Interviewer: The target is the Stage 0 sporulation protein A homolog from Eubacteriales: MVNGVLIVDDAAFMRLMLREVLQSADIPVAGEAATGDEGIFKYKSLNPDIVILDLTMPGTDGLNVLRILKSMNKDARVIICSSMGQKEIVKEAIKLGADAFIVKPFHANKVIETVQLVYSKSDV

The starting nanobody, numbered sequentially along its chain, is: QVQLVESGGGSVQAGGSLRLSCAASGNVSSLFIMGWFRQGPGKEREGVASIITKINLTYYTDSVKGRFTISQDNAKNTIYLQMNSLKPEDTAMYFCAGGEDDDFEYDDESTYAYWGRGTQVTVSS

This is the structural model for those sequences.
């Protein structure tokens, strides 16, 4: 857990909640982004271990952001955290290579457990 | 073919906790979803909790939300059901189930092709 987590979500309250949850478990937050474009830029500049990506950002196709991140780095670790949990969305996220999926609203324990699970997939 | 083996059942007083385990073996890479069903005395079998293992996405029936937690250990091909604040109405045979079909309904038995033999949970008042 060297570089930490990048949080990409347009809602400032959600970014604050996720930051506090991660920090309570000693998981570093590498940065935050409020748009998909900012998220992609910060992925390059911050080299985070994990991205937590919201799909419901206005003006942003979150599944397309996932696709772009994976095309930039096939080993990118992306957790989807979204209110959109319909089967079709879930299936597309899997097809695009999402590493985990959390449906909002969530408990803090779910976030921590999921981030820890995704870190363990690295097998290092 | 996939084999599912449950363990961890037993008797407990109301308010107590139990943790069920389900180990999967065989062609486990074919599994899309795993879950727990239960059948109480004189009742039909019902879905309890499920997990899409590749992305750790979980579902719960309303009667267990906040009390039960499904989780997984991918290295062991095992899922767990942590059952807290148990009530007499949770008394049932609990079955592990596994499905390969991504056209799923988490609480529908037809989603699941593989079934364990079940483990008994008894909650006394």
């Amino acid at each position: 857990m060297v570089n930490g987590v990048l949080i990409v979500d347009d809602a400032a309250f959600m970014r604050l909640m996720l930051r506090e949850v991660l920090q309570s478990a000693d998981i570093p937050v590498a940065g935050e982004a409020a748009t998909g474009d900012e998220g992609i830029f910060k992925y390059k500049s911050l080299n985070p271990d994990i991205v937590i990506l919201d799909l419901t950002m206005p003006g942003t196709d979150g599944l397309n952001v996932l696709r772009i991140l994976k095309s930039m780095n096939k080993d990118a670790r992306v957790i989807i955290c979204s209110s959109m949990g319909q089967k079709e969305i879930v299936k597309e996220a899997i097809k695009l290579g999402a590493d985990a999926f959390i449906v909002k609203p969530f408990h803090a324990n779910k976030v921590i457990e999921t981030v820890q699970l995704v870190y363990s997939k690295s097998d290092v | 073919q996939v084999q599912l083996v449950e363990s961890g059942g037993g008797s407990v007083q109301a308010g107590g906790s139990l943790r069920l385990s389900c180990a999967a073996s065989g062609n486990v890479s074919s599994l899309f979803i795993m879950g727990w069903f239960r059948q109480g005395p004189g009742k039909e079998r019902e879905g309890v909790a499920s997990i899409i293992t590749k992305i750790n996405l979980t579902y719960y029936t309303d009667s267990v939300k906040g009390r039960f937690t499904i989780s997984q250990d991918n290295a062991k091909n095992t899922i767990y059901l942590q059952m807290n604040s148990l009530k007499p109405e949770d008394t049932a045979m609990y079955f592990c189930a596994g499905g390969e079909d991504d056209d799923f309904e988490y609480d529908d038995e037809s989603t699941y092709a593989y079934w364990g033999r079940g483990t008994q949970v008894t909650v006394s008042s």

Designer: All structures and binding outcomes here are computed, not measured.

Interviewer: Does Thr58→Arg reduce the binder's predicted affinity?

Designer: Yes, sharply. Thr58, in CDR2, hydrogen-bonds to the target's Lys110, and with arginine no reliable complex emerges. A long, positive side chain may be unwelcome beside that lysine. The starting design remains the incumbent.

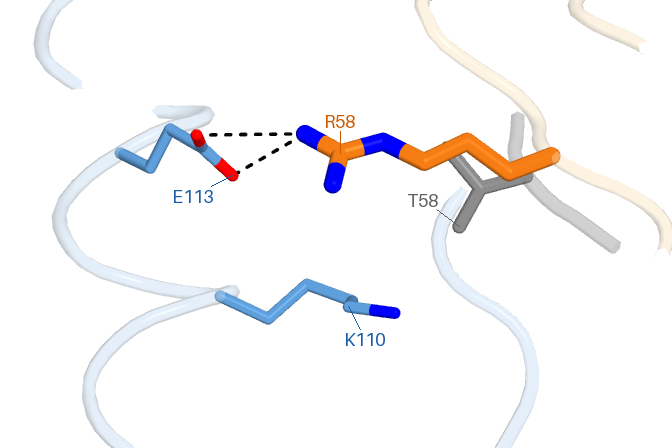
Thr58→Arg near Lys110 and Glu113, with the old side chain gray, the new one orange and target residues blue. These views use one predicted model apiece and draw its polar contacts as dashes; the text counts only contacts that most of the models share.

Interviewer: What's Leu57→Ile likely to do to predicted binding?

Designer: Likely diminish it greatly. Leu57, also in CDR2, rests against the target's Val90 and Phe101, while the variant has no dependable placement. Isoleucine is equally greasy but branches closer to the backbone, so shape is the probable problem.

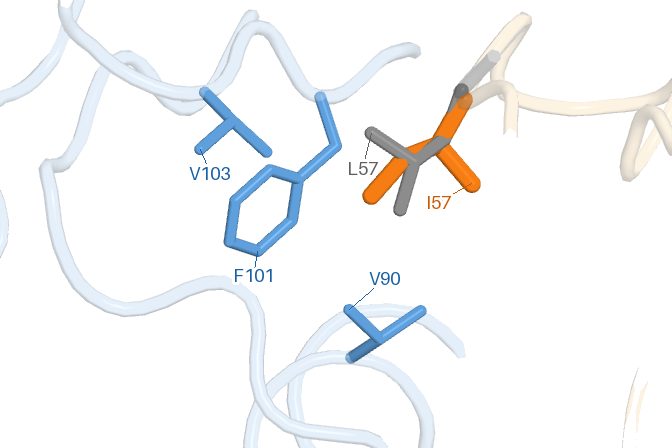
Leu57→Ile beside target Val90, Phe101 and Val103.

Interviewer: Where does Lys54→Tyr with Phe104→Tyr stand against the incumbent?

Designer: Far behind in predicted binding. Lys54 in CDR2 makes a backbone hydrogen bond to the target's Lys121. Phe104 in CDR3 makes one to the target's Lys87 and also leans on it. The variant's pose is too uncertain to blame either mutation.

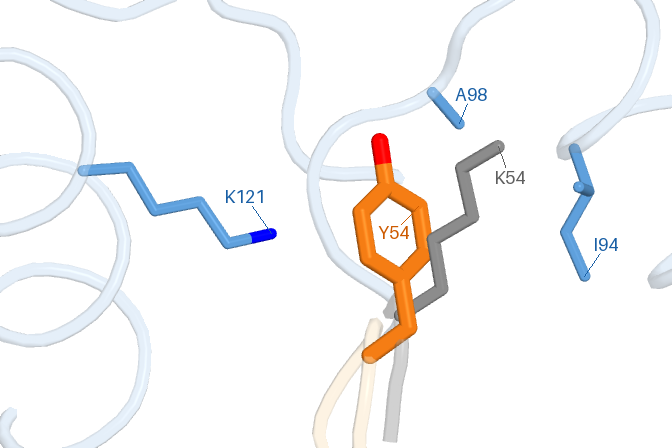
Lys54→Tyr near target Ile94, Ala98 and Lys121.

Interviewer: Does Ile55→Arg lower the expected affinity?

Designer: Yes, drastically. Ile55 in CDR2 nestles among the target's Ile94, Ala100 and Phe101, and its backbone hydrogen-bonds to that of Phe101. Arginine yields no trustworthy complex, plausibly because this nonpolar patch suits neither its length nor its charge.

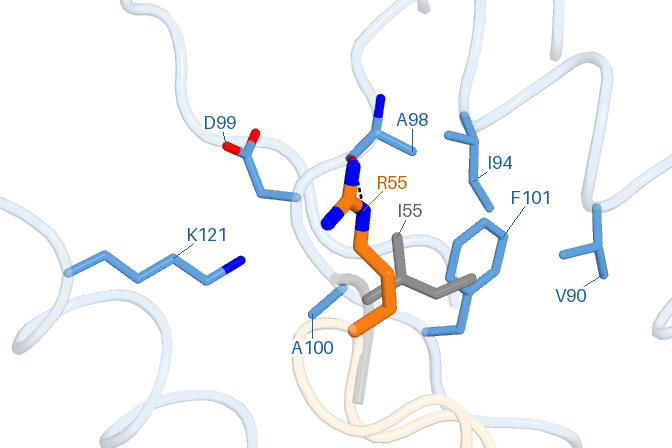
Ile55→Arg among target Ile94, Ala100 and Phe101.

Interviewer: What's the likely effect of Leu57→Phe?

Designer: Next to nothing is predicted, so the incumbent stays. The ring keeps leucine's contacts with Val90 and Phe101 and adds the target's Gly85 and Val103. Elsewhere, the binder's Ile52, Phe104 and Glu105 gain packing, but Ile55 stops packing against Phe101 and Asp103 loses its salt bridge to Lys87. These shifts may cancel out.

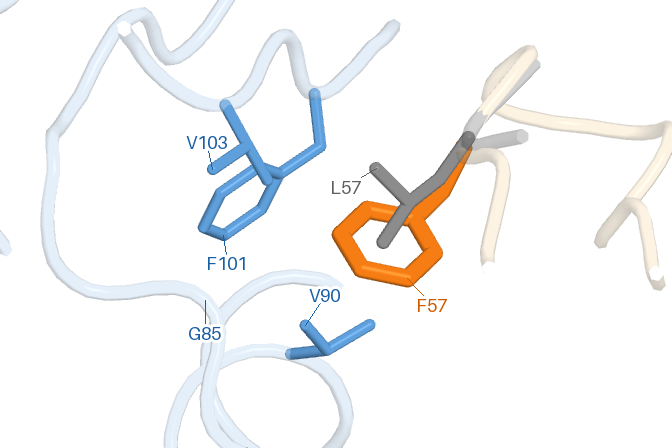
Leu57→Phe with target Gly85, Val90, Phe101 and Val103.

Interviewer: Where does Ile55→Lys with Asp103→Ser rank?

Designer: Far behind in the prediction, with no credible binding arrangement. Lysine brings charge to Ile55's nonpolar patch, and serine cannot make the salt bridge from Asp103, in CDR3, to the target's Lys87. Either could hurt.

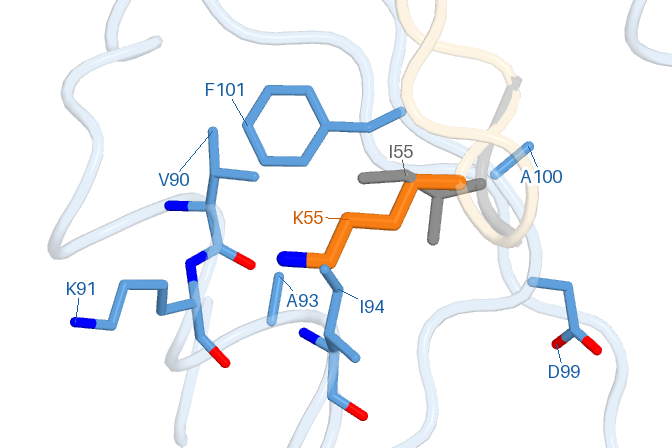
Ile55→Lys near target Ile94, Ala100 and Phe101, with the variant laid onto the earlier design's pose.

Interviewer: Does Asn56→Met with Tyr106→Trp reduce predicted affinity?

Designer: No, it raises it, and this becomes the incumbent. In CDR2, methionine keeps asparagine's backbone hydrogen bond to the target's Lys110 and its contact with Leu117, and adds Ala100. A greasier side chain plausibly suits those nonpolar neighbors. Neither residue at 106, in CDR3, touches the target consistently, but an indirect contribution remains possible.

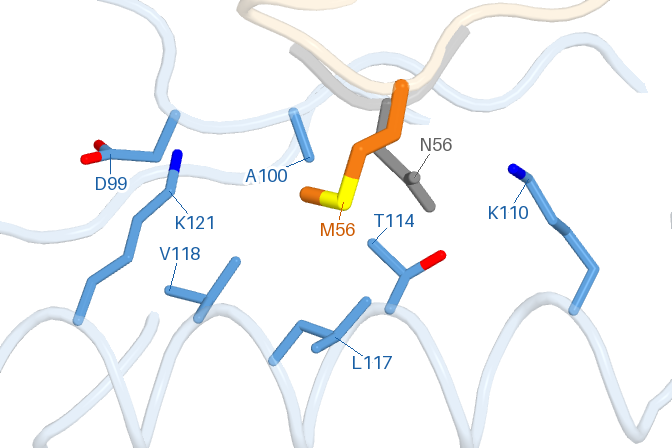
Asn56→Met near target Ala100, Lys110 and Leu117.

Interviewer: What's Phe104→Tyr likely to do by itself?

Designer: It's predicted to enhance binding, so it carries forward. In the incumbent, Phe104 only leans on the target's Lys87. Tyrosine keeps that contact and restores the backbone hydrogen bond, perhaps by settling the loop. This casts suspicion on Lys54→Tyr in the earlier pair, though the surrounding sequence differed.

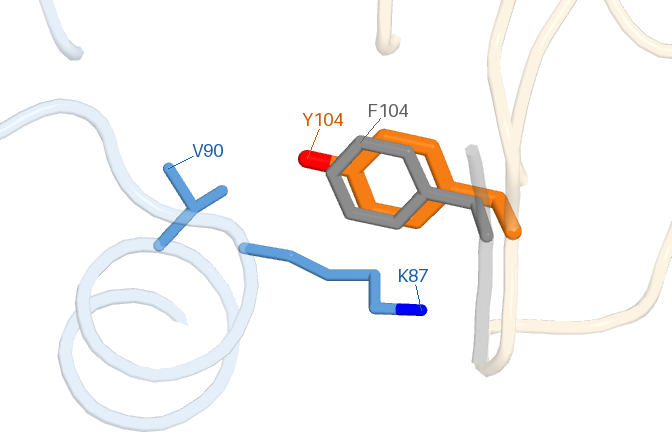
Phe104→Tyr beside target Lys87 and Val90.

Interviewer: Where does Ile55→Val with Met56→Tyr stand?

Designer: Ahead in predicted binding, and both mutations are kept. The smaller valine preserves isoleucine's contacts, including the backbone bond to Phe101. Tyrosine retains methionine's hold on the target's Lys110 and Leu117 and also reaches Lys121, whose long hydrocarbon stem could suit a ring. The credit can't be divided between them.

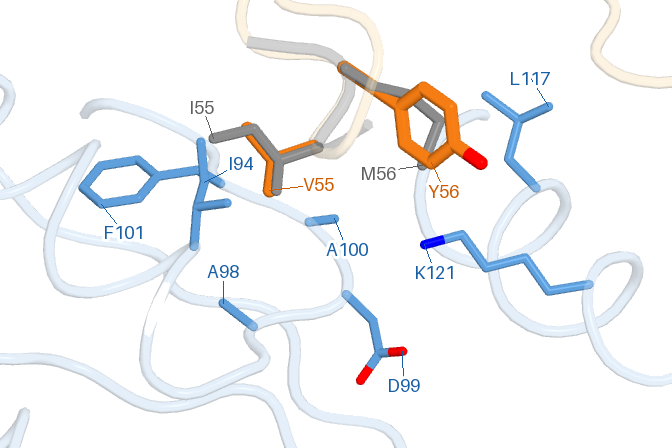
Ile55→Val and Met56→Tyr with target Ile94, Ala100, Phe101, Leu117 and Lys121.

Interviewer: Does Leu57→Ile with Tyr104→Pro weaken modelled binding?

Designer: Yes, greatly. Leu57 now touches the target's Val90, Phe101 and Val103, and isoleucine loses Val103. Proline, with no aromatic ring or backbone NH, only grazes Lys87 and loses tyrosine's hydrogen bond. Both may contribute.

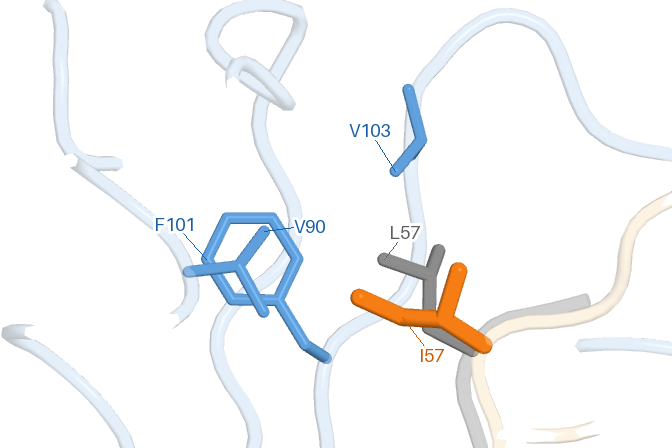
Leu57→Ile against target Val90, Phe101 and Val103.

Interviewer: What are Tyr104→Leu and Glu105→Arg likely to do together?

Designer: They're expected to diminish binding. Leucine touches the target's Lys87 and Val90 but lacks tyrosine's backbone bond. Arginine reverses the charge at 105, in CDR3, losing the salt bridge to Lys87 and any steady contact. A new salt bridge from the binder's Asp102 to the target's Lys91 apparently doesn't compensate.

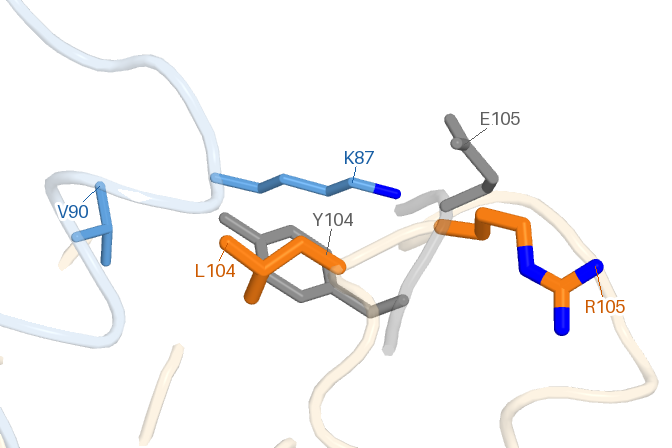
Tyr104→Leu and Glu105→Arg near target Lys87 and Val90.

Interviewer: Where does Phe32→Lys rank against the incumbent?

Designer: Far behind, by prediction. Phe32 in CDR1 lies against the target's Ile94, whereas lysine finds no lasting partner. That suggests this nonpolar contact matters, though the ring might also support the binder's own loops.

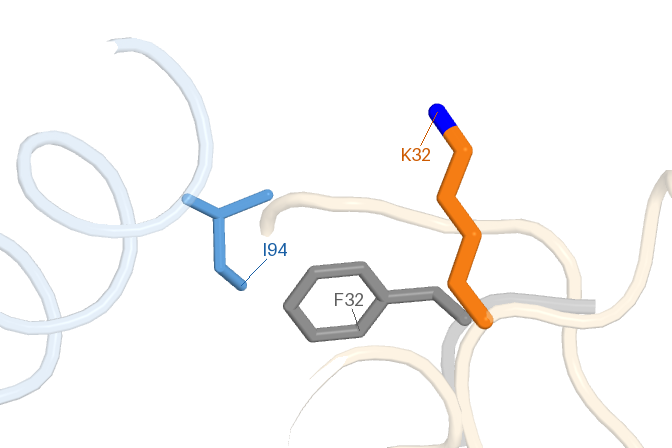
Phe32→Lys beside target Ile94.

Interviewer: Does Val55→Tyr with Tyr59→Gln reduce the expected affinity?

Designer: Yes, severely, and no convincing complex forms. Tyrosine may be too bulky for valine's place among the target's Ile94, Ala100 and Phe101. Tyr59 in CDR2 merely brushes the target's Gly85, but its replacement can't be cleared of blame.

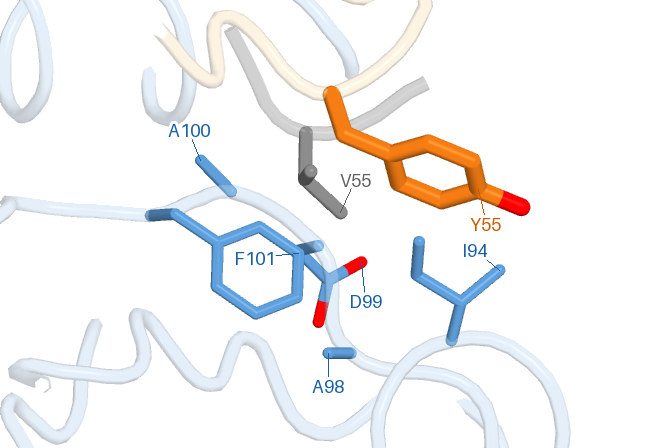
Val55→Tyr among target Ile94, Ala100 and Phe101.

Interviewer: What's Tyr56→Phe likely to do?

Designer: Very little, by prediction, and tyrosine stays. Phenylalanine makes the same backbone bond to the target's Lys110 and the same contacts with Leu117 and Lys121. The hydroxyl therefore seems dispensable.

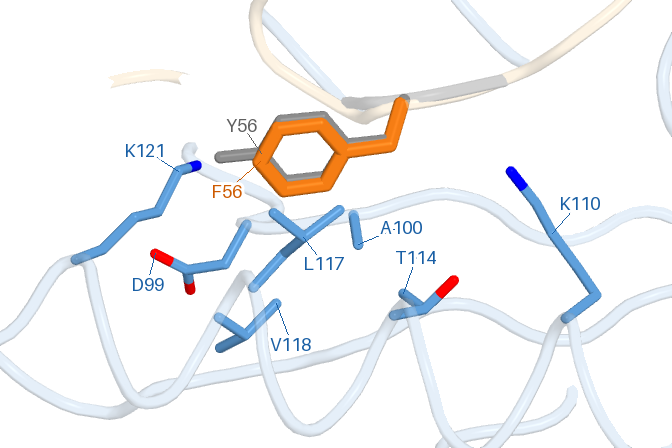
Tyr56→Phe near target Lys110, Leu117 and Lys121.

Interviewer: Where does Val55→Phe with Tyr104→Ser stand?

Designer: Far behind in modelled binding, without a reliable pose. A ring may again crowd valine's site beside the target's Phe101, while serine offers little to replace tyrosine's packing against Lys87. The two effects can't be separated.

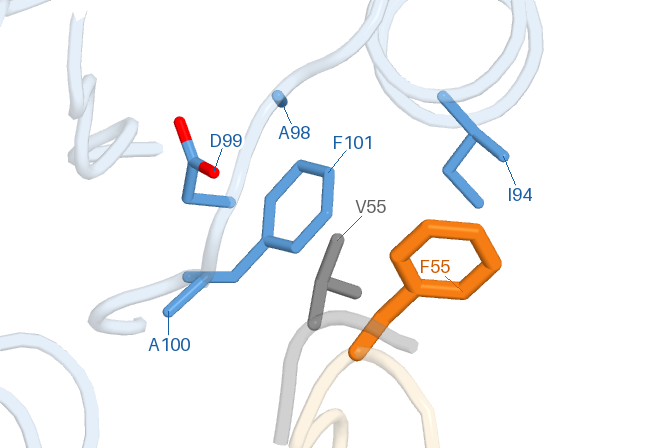
Val55→Phe beside target Ile94, Ala100 and Phe101.

Interviewer: Does Tyr56→Asn with Glu105→Met lower predicted affinity?

Designer: Yes, by a wide margin. Asparagine keeps the target's Lys110 and Leu117 but no longer lies against Lys121. Uncharged methionine gives up glutamate's salt bridge and hardly reaches Lys87. Either loss could matter.

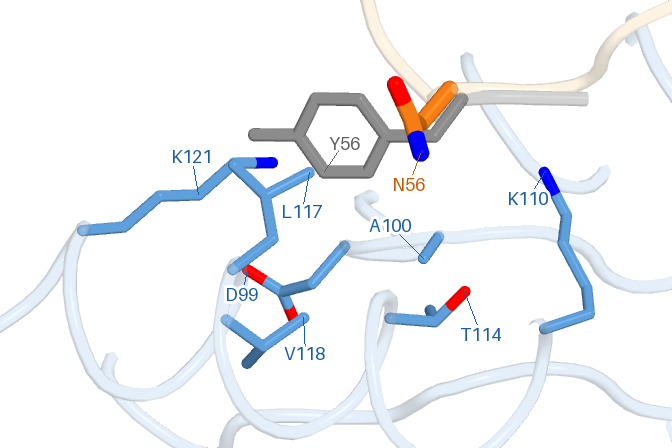
Tyr56→Asn near target Lys110, Leu117 and Lys121.

Interviewer: What's the likely effect of Asp102→Phe with Glu105→Tyr?

Designer: Predicted binding is much weaker, with no dependable placement. In the incumbent's CDR3, Asp102 rests against the target's Lys91 and Glu105 pairs with Lys87. Swapping both acids for rings presumably sacrifices attraction to this positive stretch of helix.

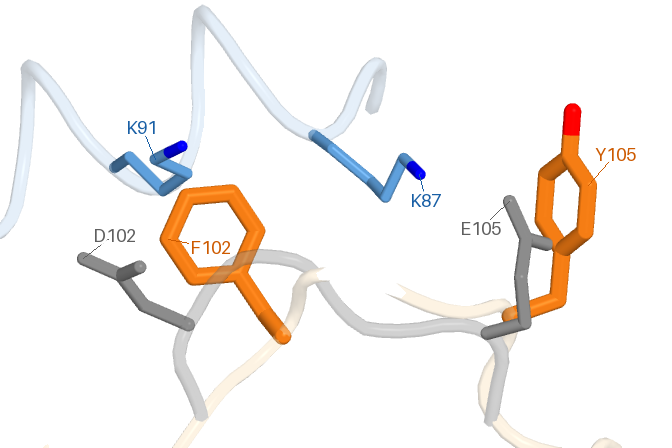
Asp102→Phe and Glu105→Tyr near target Lys87 and Lys91, with the variant laid onto the earlier design's pose.

Interviewer: Where does Ile52→Trp with Tyr104→Phe rank?

Designer: Far behind in predicted binding. Ile52 in CDR2 only skims the target's Ile94, while tryptophan spreads across Lys87, Val90, Lys91 and Ile94, and the binder's Asp103 gains a backbone bond to Lys87. However, Phe32 loses Ile94, Leu57 loses Val90, and Phe104 keeps its backbone bond to Lys87 but not the packing. Tryptophan may displace more useful contacts, though undoing Phe104→Tyr could also cost something.

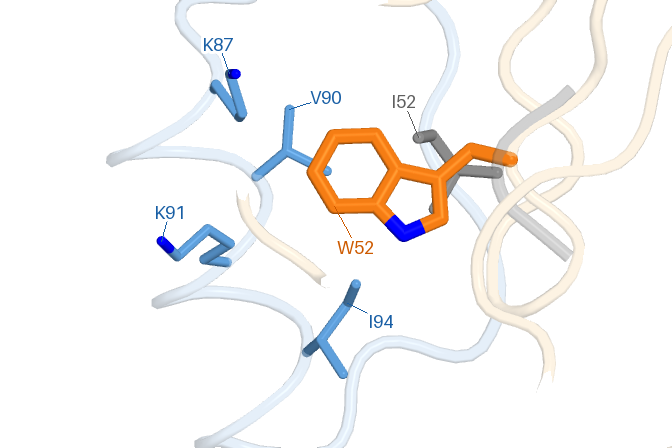
Ile52→Trp against target Lys87, Val90, Lys91 and Ile94.

Interviewer: Which design comes out best overall?

Designer: The one carrying Ile55→Val, Asn56→Tyr, Phe104→Tyr and Tyr106→Trp. It is predicted to bind far better than the start, with a confidently modelled interface.

Its sequence is: QVQLVESGGGSVQAGGSLRLSCAASGNVSSLFIMGWFRQGPGKEREGVASIITKVYLTYYTDSVKGRFTISQDNAKNTIYLQMNSLKPEDTAMYFCAGGEDDDYEWDDESTYAYWGRGTQVTVSS

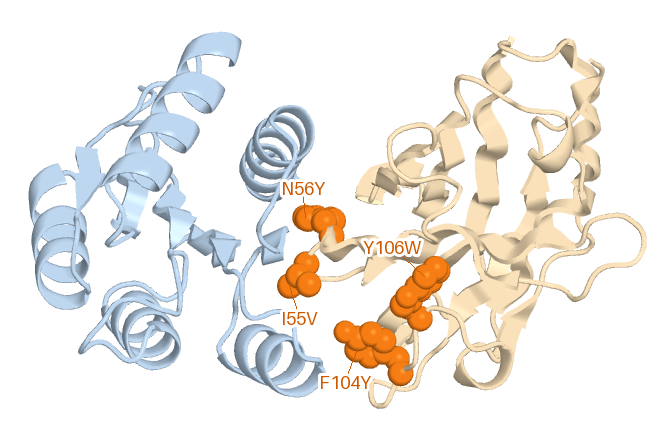
The whole final complex, with the target pale blue, the binder pale orange and side chains that differ from the start as orange spheres.

Interviewer: What does this target want from a binder?

Designer: The predictions favor nonpolar side chains fitted to its hydrophobic patch. Binder position 55 suits valine or isoleucine, against the target's Ile94, Ala100 and Phe101, with a backbone bond to Phe101. Position 56 suits tyrosine or phenylalanine over the target's Leu117 and Lys121. Position 57 accepts leucine or phenylalanine beside Val90 and Phe101, and the binder's Phe32 covers Ile94.

Facing the target's Lys87 and Lys91, they favor tyrosine at 104 and acids at 102 and 105, although those acids are only replaced alongside other mutations.

They disfavor lysine at 32, arginine at 55 or 58, and isoleucine at 57. On the weaker evidence of paired mutations, avoid rings or lysine at 55, tyrosine at 54, tryptophan at 52, and losing the ring at 104. Extra contacts appear to help only when the existing ones survive.